Researcher: The target is a phage protein from Hyphomicrobiales: MIEVQRVGEGDPLDFEVVVREGESETRHRVTMSDVKSKQLTAGKHTPERCLEAAFRFLLDREPKESILARFDMSVISRYFPEFEQELPRYLSRL

The starting design is a 92-residue minibinder: SQEIREMLFNAASVLIHKGERLKKKLPEGARDTLQDMIDELKAAKDAGDFDAALEIAKQMLEYLQENGISDKRNGMYRMVKDIFAELLEKYQ

Modelled complex:
Amino acid sequence: MIEVQRVGEGDPLDFEVVVREGESETRHRVTMSDVKSKQLTAGKHTPERCLEAAFRFLLDREPKESILARFDMSVISRYFPEFEQELPRYLSRL
Amino acid sequence: SQEIREMLFNAASVLIHKGERLKKKLPEGARDTLQDMIDELKAAKDAGDFDAALEIAKQMLEYLQENGISDKRNGMYRMVKDIFAELLEKYQ
């Protein structure tokens, strides 16, 4: 289960993401510019939905404990080059 | 600063978890050495010891590289390596 909550105002957007699996959970602080959110979703989804899809992408590849506790959304594509190509599939499954 | 300390200790937490998983790719004779470094990094992180955590992370990353660990399919491991490389350049 992935829960996304906006925790700040302004740009970049600021979120807390909680990933729960049974009795364990991890918490992640993620920033994302409003421009980047719109680019990633083609303006068709909220930033919160964008983050949920991004975490489903990451969790297919990494256990929750191996995801950094704090990062900016832009670094995902740097270290997962397929991210922007694959993200629409994850957005369509929400 | 507070942000730098948080970045280091968050990266250390991921390195610990990645180290536990990557240990299985090492020859059996090398696993105990890596486990000792993992345990030392955990202790430094729990103590809030910035300098110790940075030095132990350096040793762990060098040890993994010397043992042929590839990060080609592990984007989070590469990200953590880049974070520690930046910290080592600035603070050593």

Where do they meet?

Modeller: Binder helix 1 lies along target residues E62 to R70, while helix 4 covers target L68, Y79 and F80. Every structure and outcome here is computed rather than measured.

Researcher: Binder A11 grazes target L68. Does binding rise with A11→V?

Modeller: No, it is predicted to fall, and the variant has no reliable pose. There may be too little room for a branched side chain.

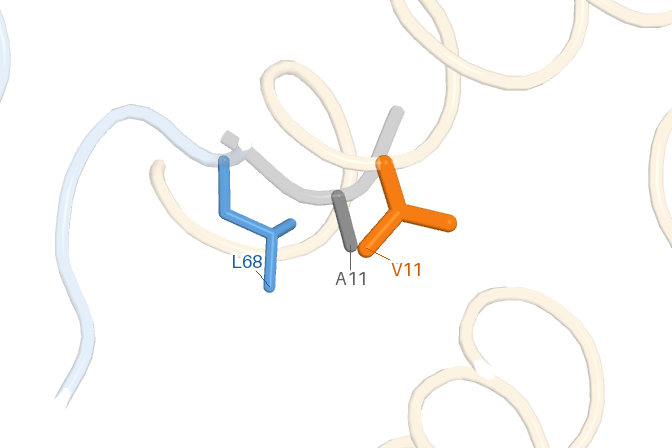
A11→V beside target L68, with the old side chain gray, the new one orange and target residues blue. Dashes in these pictures mark polar contacts in a single prediction; the discussion ignores those that don't recur across predictions.

Researcher: Binder D82 hydrogen-bonds to target Y79 and rests against it. Does D82→A hurt or help?

Modeller: It hurts predicted binding, leaving the placement uncertain. Alanine's methyl group cannot make that hydrogen bond, which probably matters.

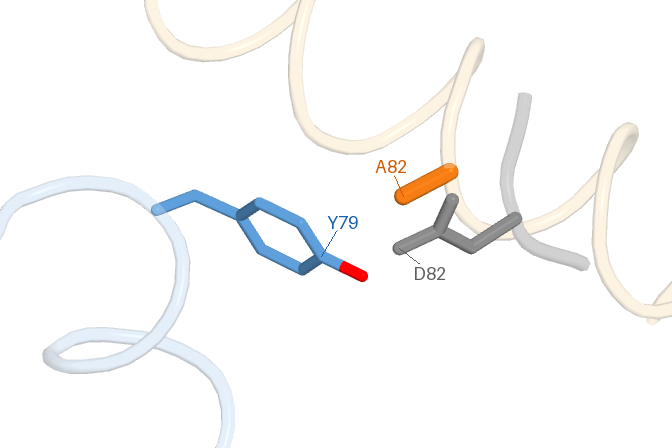
D82→A beside target Y79.

Researcher: Binder N10, H17 and R21 touch target A69, E65 and P63 respectively, while K18 salt-bridges to target E62 and touches S66. Is N10→W + H17→Y + K18→Y + R21→V worse than the current lead?

Modeller: Yes, it is modelled as worse, with no dependable pose. Bulky rings and lost positive charge may suit this partly acidic stretch poorly, but no substitution can be singled out.

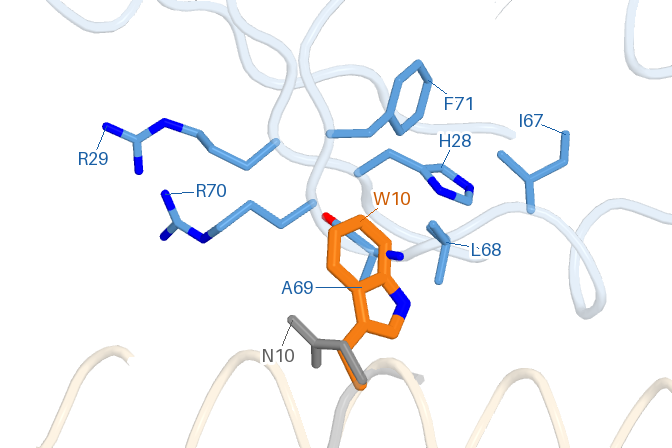
N10→W overlaid on the earlier pose, near target L68, A69 and R70.

Researcher: Binder R21 touches target P63, R78 and D82 hydrogen-bond to target Y79, and M79 contacts target L68, V75 and Y79. Does R21→L + R78→E + M79→Q + D82→G raise binding?

Modeller: No, expected binding drops and the pose is unresolved. The set disturbs both polar and hydrophobic contacts around target Y79, a plausible collective cause.

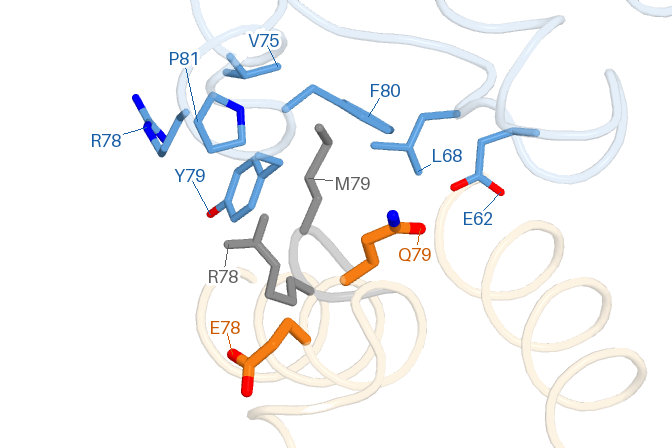
M79→Q and R78→E overlaid on the earlier pose, near target L68, V75 and Y79.

Researcher: Binder N10 meets target A69, K18 meets E62 and S66, D82 meets Y79, and I83 meets L68. What does N10→H + K18→S + D82→E + I83→T do?

Modeller: It hurts in the prediction, and no clear arrangement emerges. Threonine offers target L68 less nonpolar surface, though the other substitutions could equally be responsible.

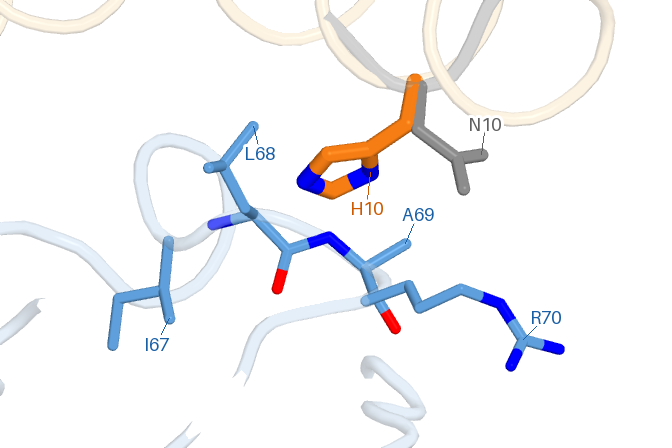
N10→H overlaid on the earlier pose, near target A69 and R70.

Researcher: Binder M76 nestles among target L58, E62, I67 and F80. Is M76→L worse than the current lead?

Modeller: Yes, it is computed to be worse, without a trustworthy pose. Both residues are hydrophobic, so this pocket probably prefers methionine's flexible, unbranched shape.

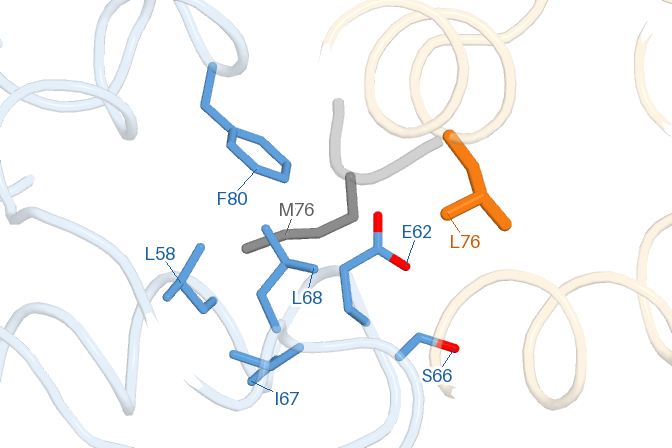
M76→L overlaid on the earlier pose, near target L58, E62, I67 and F80.

Researcher: Binder G75 brushes target Y79 and F80. Does G75→A increase binding?

Modeller: No, predicted binding declines and the docking is uncertain. Those faint contacts do not explain why.

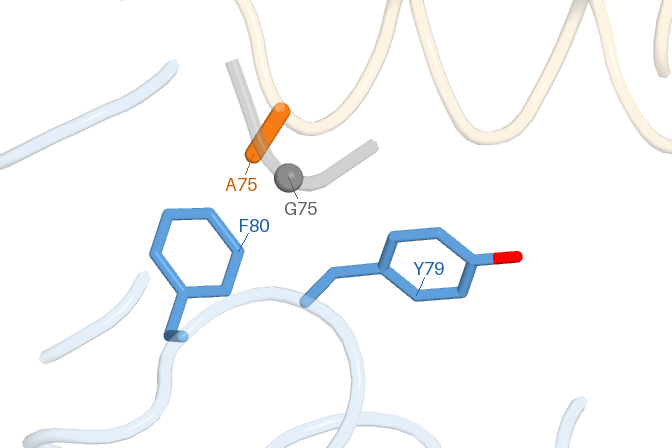
G75→A beside target Y79 and F80.

Researcher: Back at binder D82, the hydrogen-bond partner of target Y79, does D82→L help or hurt?

Modeller: It is expected to hurt, and the pose is unsettled. Leucine offers more surface than alanine yet also loses, suggesting that nonpolar packing cannot replace the hydrogen bond.

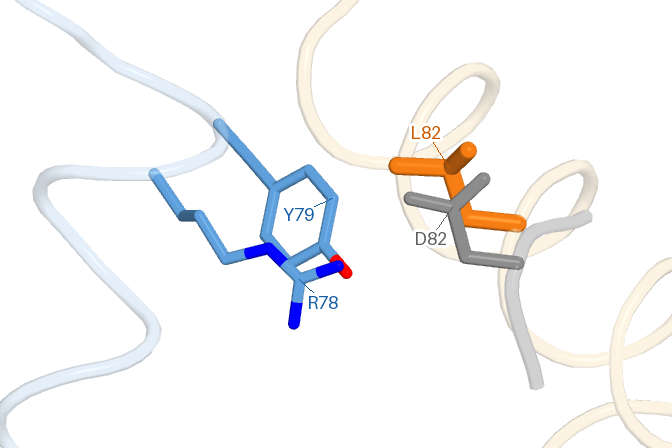
D82→L beside target R78 and Y79.

Researcher: Binder R21 leans on target P63. Does R21→I fare worse than the current lead?

Modeller: Yes, it is predicted to, with no convincing pose. Isoleucine lacks arginine's reach and charge, and either may be useful near target E62 and P63.

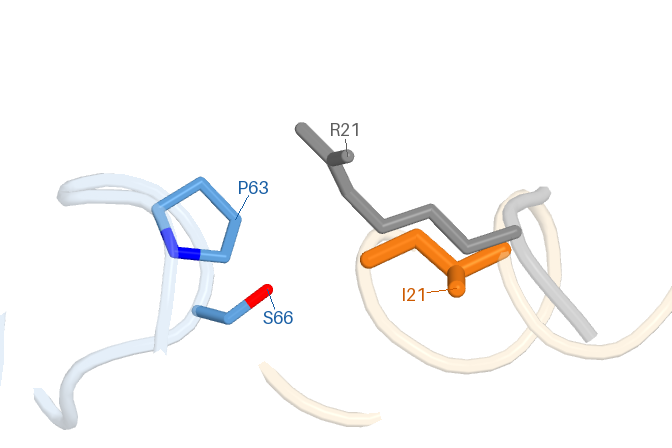
R21→I overlaid on the earlier pose, near target P63 and S66.

Researcher: Binder N10 sits against target A69. Does binding rise with N10→D?

Modeller: Yes, predicted binding rises, making this the current lead. D10 keeps the contact and adds a salt bridge to target R70. Aspartate is nearly asparagine's shape, so it probably supplies complementary charge without disturbing the fit.

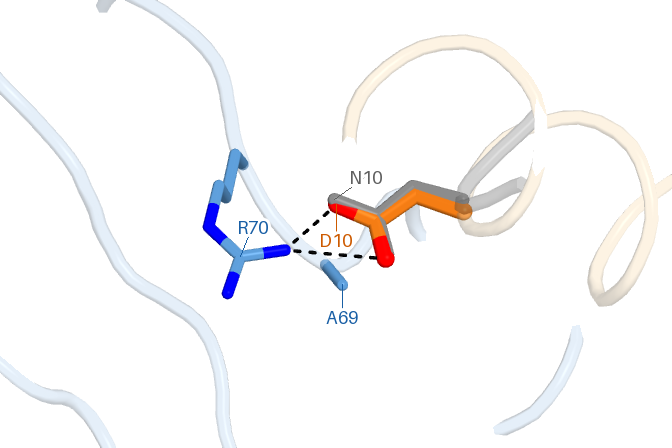
N10→D beside target A69 and R70.

Researcher: Binder M79 lies against target L68, V75 and Y79. Does M79→F hurt or help?

Modeller: It hurts modelled binding badly, and no reliable pose remains. A rigid ring probably cannot follow the space that methionine bends into.

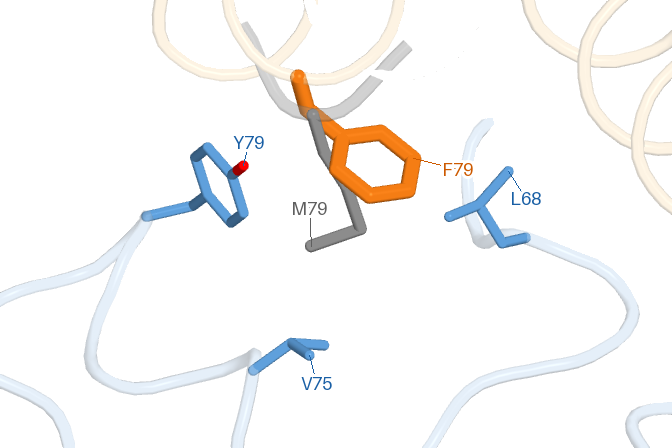
M79→F overlaid on the earlier pose, near target L68, V75 and Y79.

Researcher: Binder V14 contacts target S66 and L68. Is V14→L worse than the current lead?

Modeller: Yes, far worse in the prediction, with the placement in doubt. The fit is probably snug, so a longer side chain could push helix 1 away.

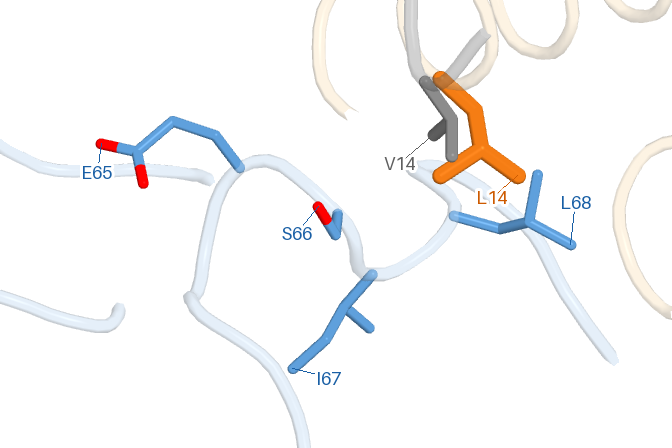
V14→L overlaid on the earlier pose, near target S66 and L68.

Researcher: Binder V80 only skims target L68. Does V80→Y strengthen binding?

Modeller: No, computed binding falls sharply, with no well-defined pose. Tyrosine may crowd target L68 or the binder's own helices; slight contact need not mean spare room.

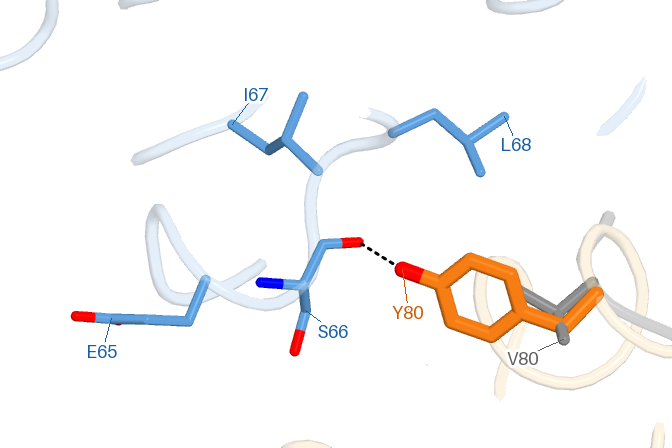
V80→Y near target E65, S66, I67 and L68.

Researcher: Binder N74, in a loop, has a glancing contact with target E62. Does N74→R help or hurt?

Modeller: It is predicted to help greatly, and joins N10→D in the current lead. R74 reaches target P81 and salt-bridges to target E82. Binder D10 gains contact with target L68, and binder G75 and M76 gain backbone hydrogen bonds to target Y79 and E62 respectively. Binder R78 loses its bond to the backbone of target Y79. The long, positive side chain may help reseat the whole interface.

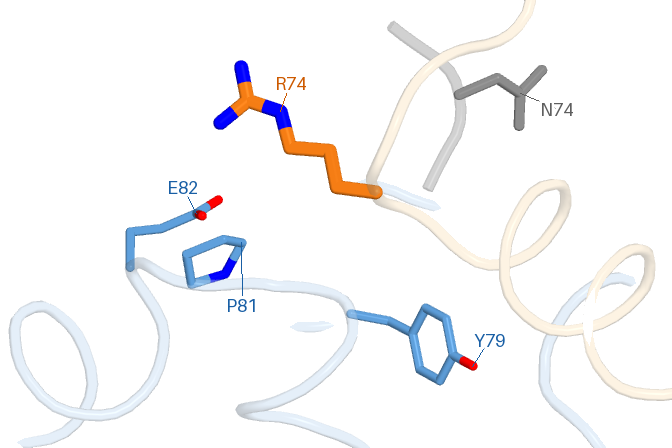
N74→R near target Y79, P81 and E82, with the old binder overlaid on the new pose.

Researcher: Binder K18 pairs with target E62 and touches S66, G75 shares a backbone hydrogen bond with target Y79, and L26 and M37 make no lasting target contact. Is K18→E + L26→I + M37→L + G75→P worse than the current lead?

Modeller: No, it is modelled as better, and the whole set carries forward. Binder P75 rests on target Y79 and F80. Binder E18 hydrogen-bonds to target S66 despite sitting near the like charge of target E62, and binder R21 now salt-bridges to that glutamate and hydrogen-bonds to target S66. I26 and L37 still lack steady contact. Binder D10, H17 and R74 lose their packing with target L68, P63 and P81 respectively. Proline against aromatic rings and the newly engaged arginine may outweigh those losses, but neither is isolated.

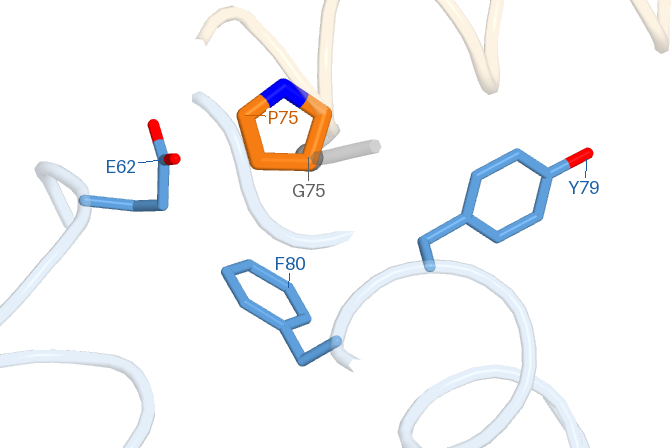
G75→P near target E62, Y79 and F80.

Researcher: Binder E18 bonds to target S66, close to the negative target E62. Does binding rise with E18→I?

Modeller: No, predicted binding stays about flat, so the lead keeps E18. I18 hardly reaches target S66. Binder R21 loses its salt bridge to target E62, while binder R78 regains its bond to the backbone of target Y79. Relief from repulsion may roughly offset the lost contacts.

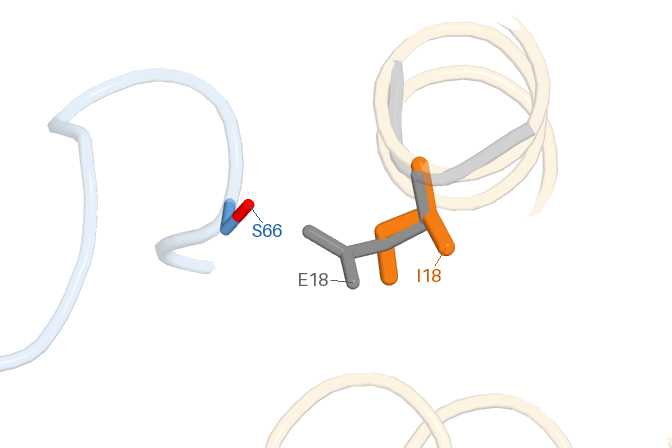
E18→I beside target S66.

Researcher: Does E18→Q, at that same contact with target S66, hurt or help?

Modeller: Neither, by the prediction, and E18 stays. Q18 just brushes target S66. Binder H17 regains target P63, but binder R21 loses its bonds to target E62 and S66. Glutamate may help orient R21, at a charge cost that cancels the benefit.

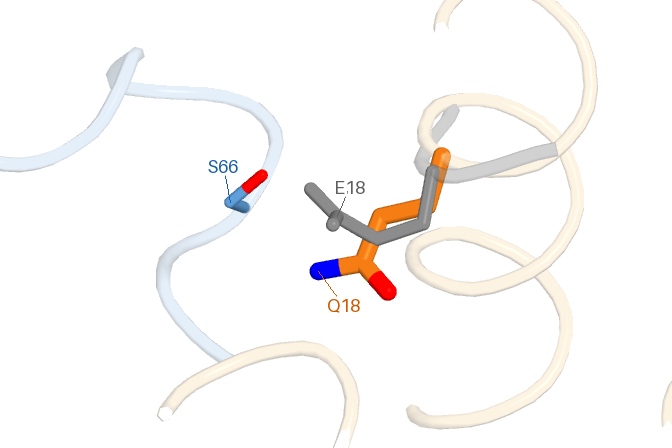
E18→Q beside target S66.

Researcher: Which design comes out best overall?

Modeller: The one carrying N10→D + K18→E + L26→I + M37→L + N74→R + G75→P, with a confidently modelled interface and far better predicted binding than the start: SQEIREMLFDAASVLIHEGERLKKKIPEGARDTLQDLIDELKAAKDAGDFDAALEIAKQMLEYLQENGISDKRRPMYRMVKDIFAELLEKYQ

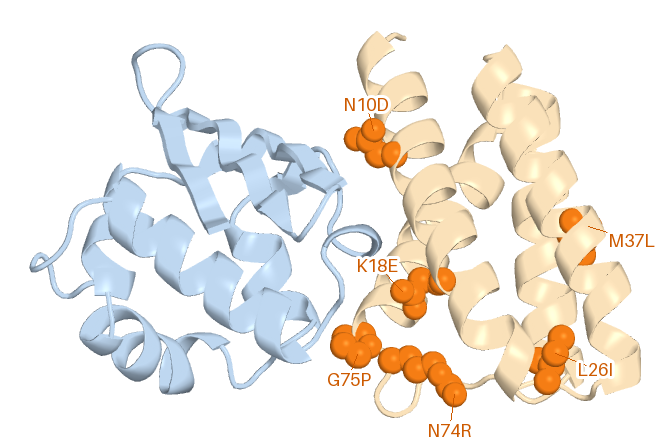
The final complex, with the target pale blue, the binder pale orange and side chains that differ from the start as orange spheres.

Researcher: What does this target want from a binder?

Modeller: The predictions favor a closely fitted hydrophobic center: binder V14, M79 and I83 around target L68, and flexible M76 against target F80. Around it they favor acidic binder E6 and D10 facing target R70, binder R21 reaching target E62, and binder D82 hydrogen-bonding to target Y79.

Arginine at binder position 74 brings a large predicted gain, although its salt bridge to target E82 is not among the final design's main contacts. Binder P75 suits the target's aromatic rings, but is supported only as part of a set. Binder position 18 accepts glutamate, glutamine or isoleucine about equally.

The predictions disfavor added bulk at binder positions 11, 14 and 80, leucine for M76, phenylalanine for M79, alanine at 75, and nonpolar replacements for R21 or D82.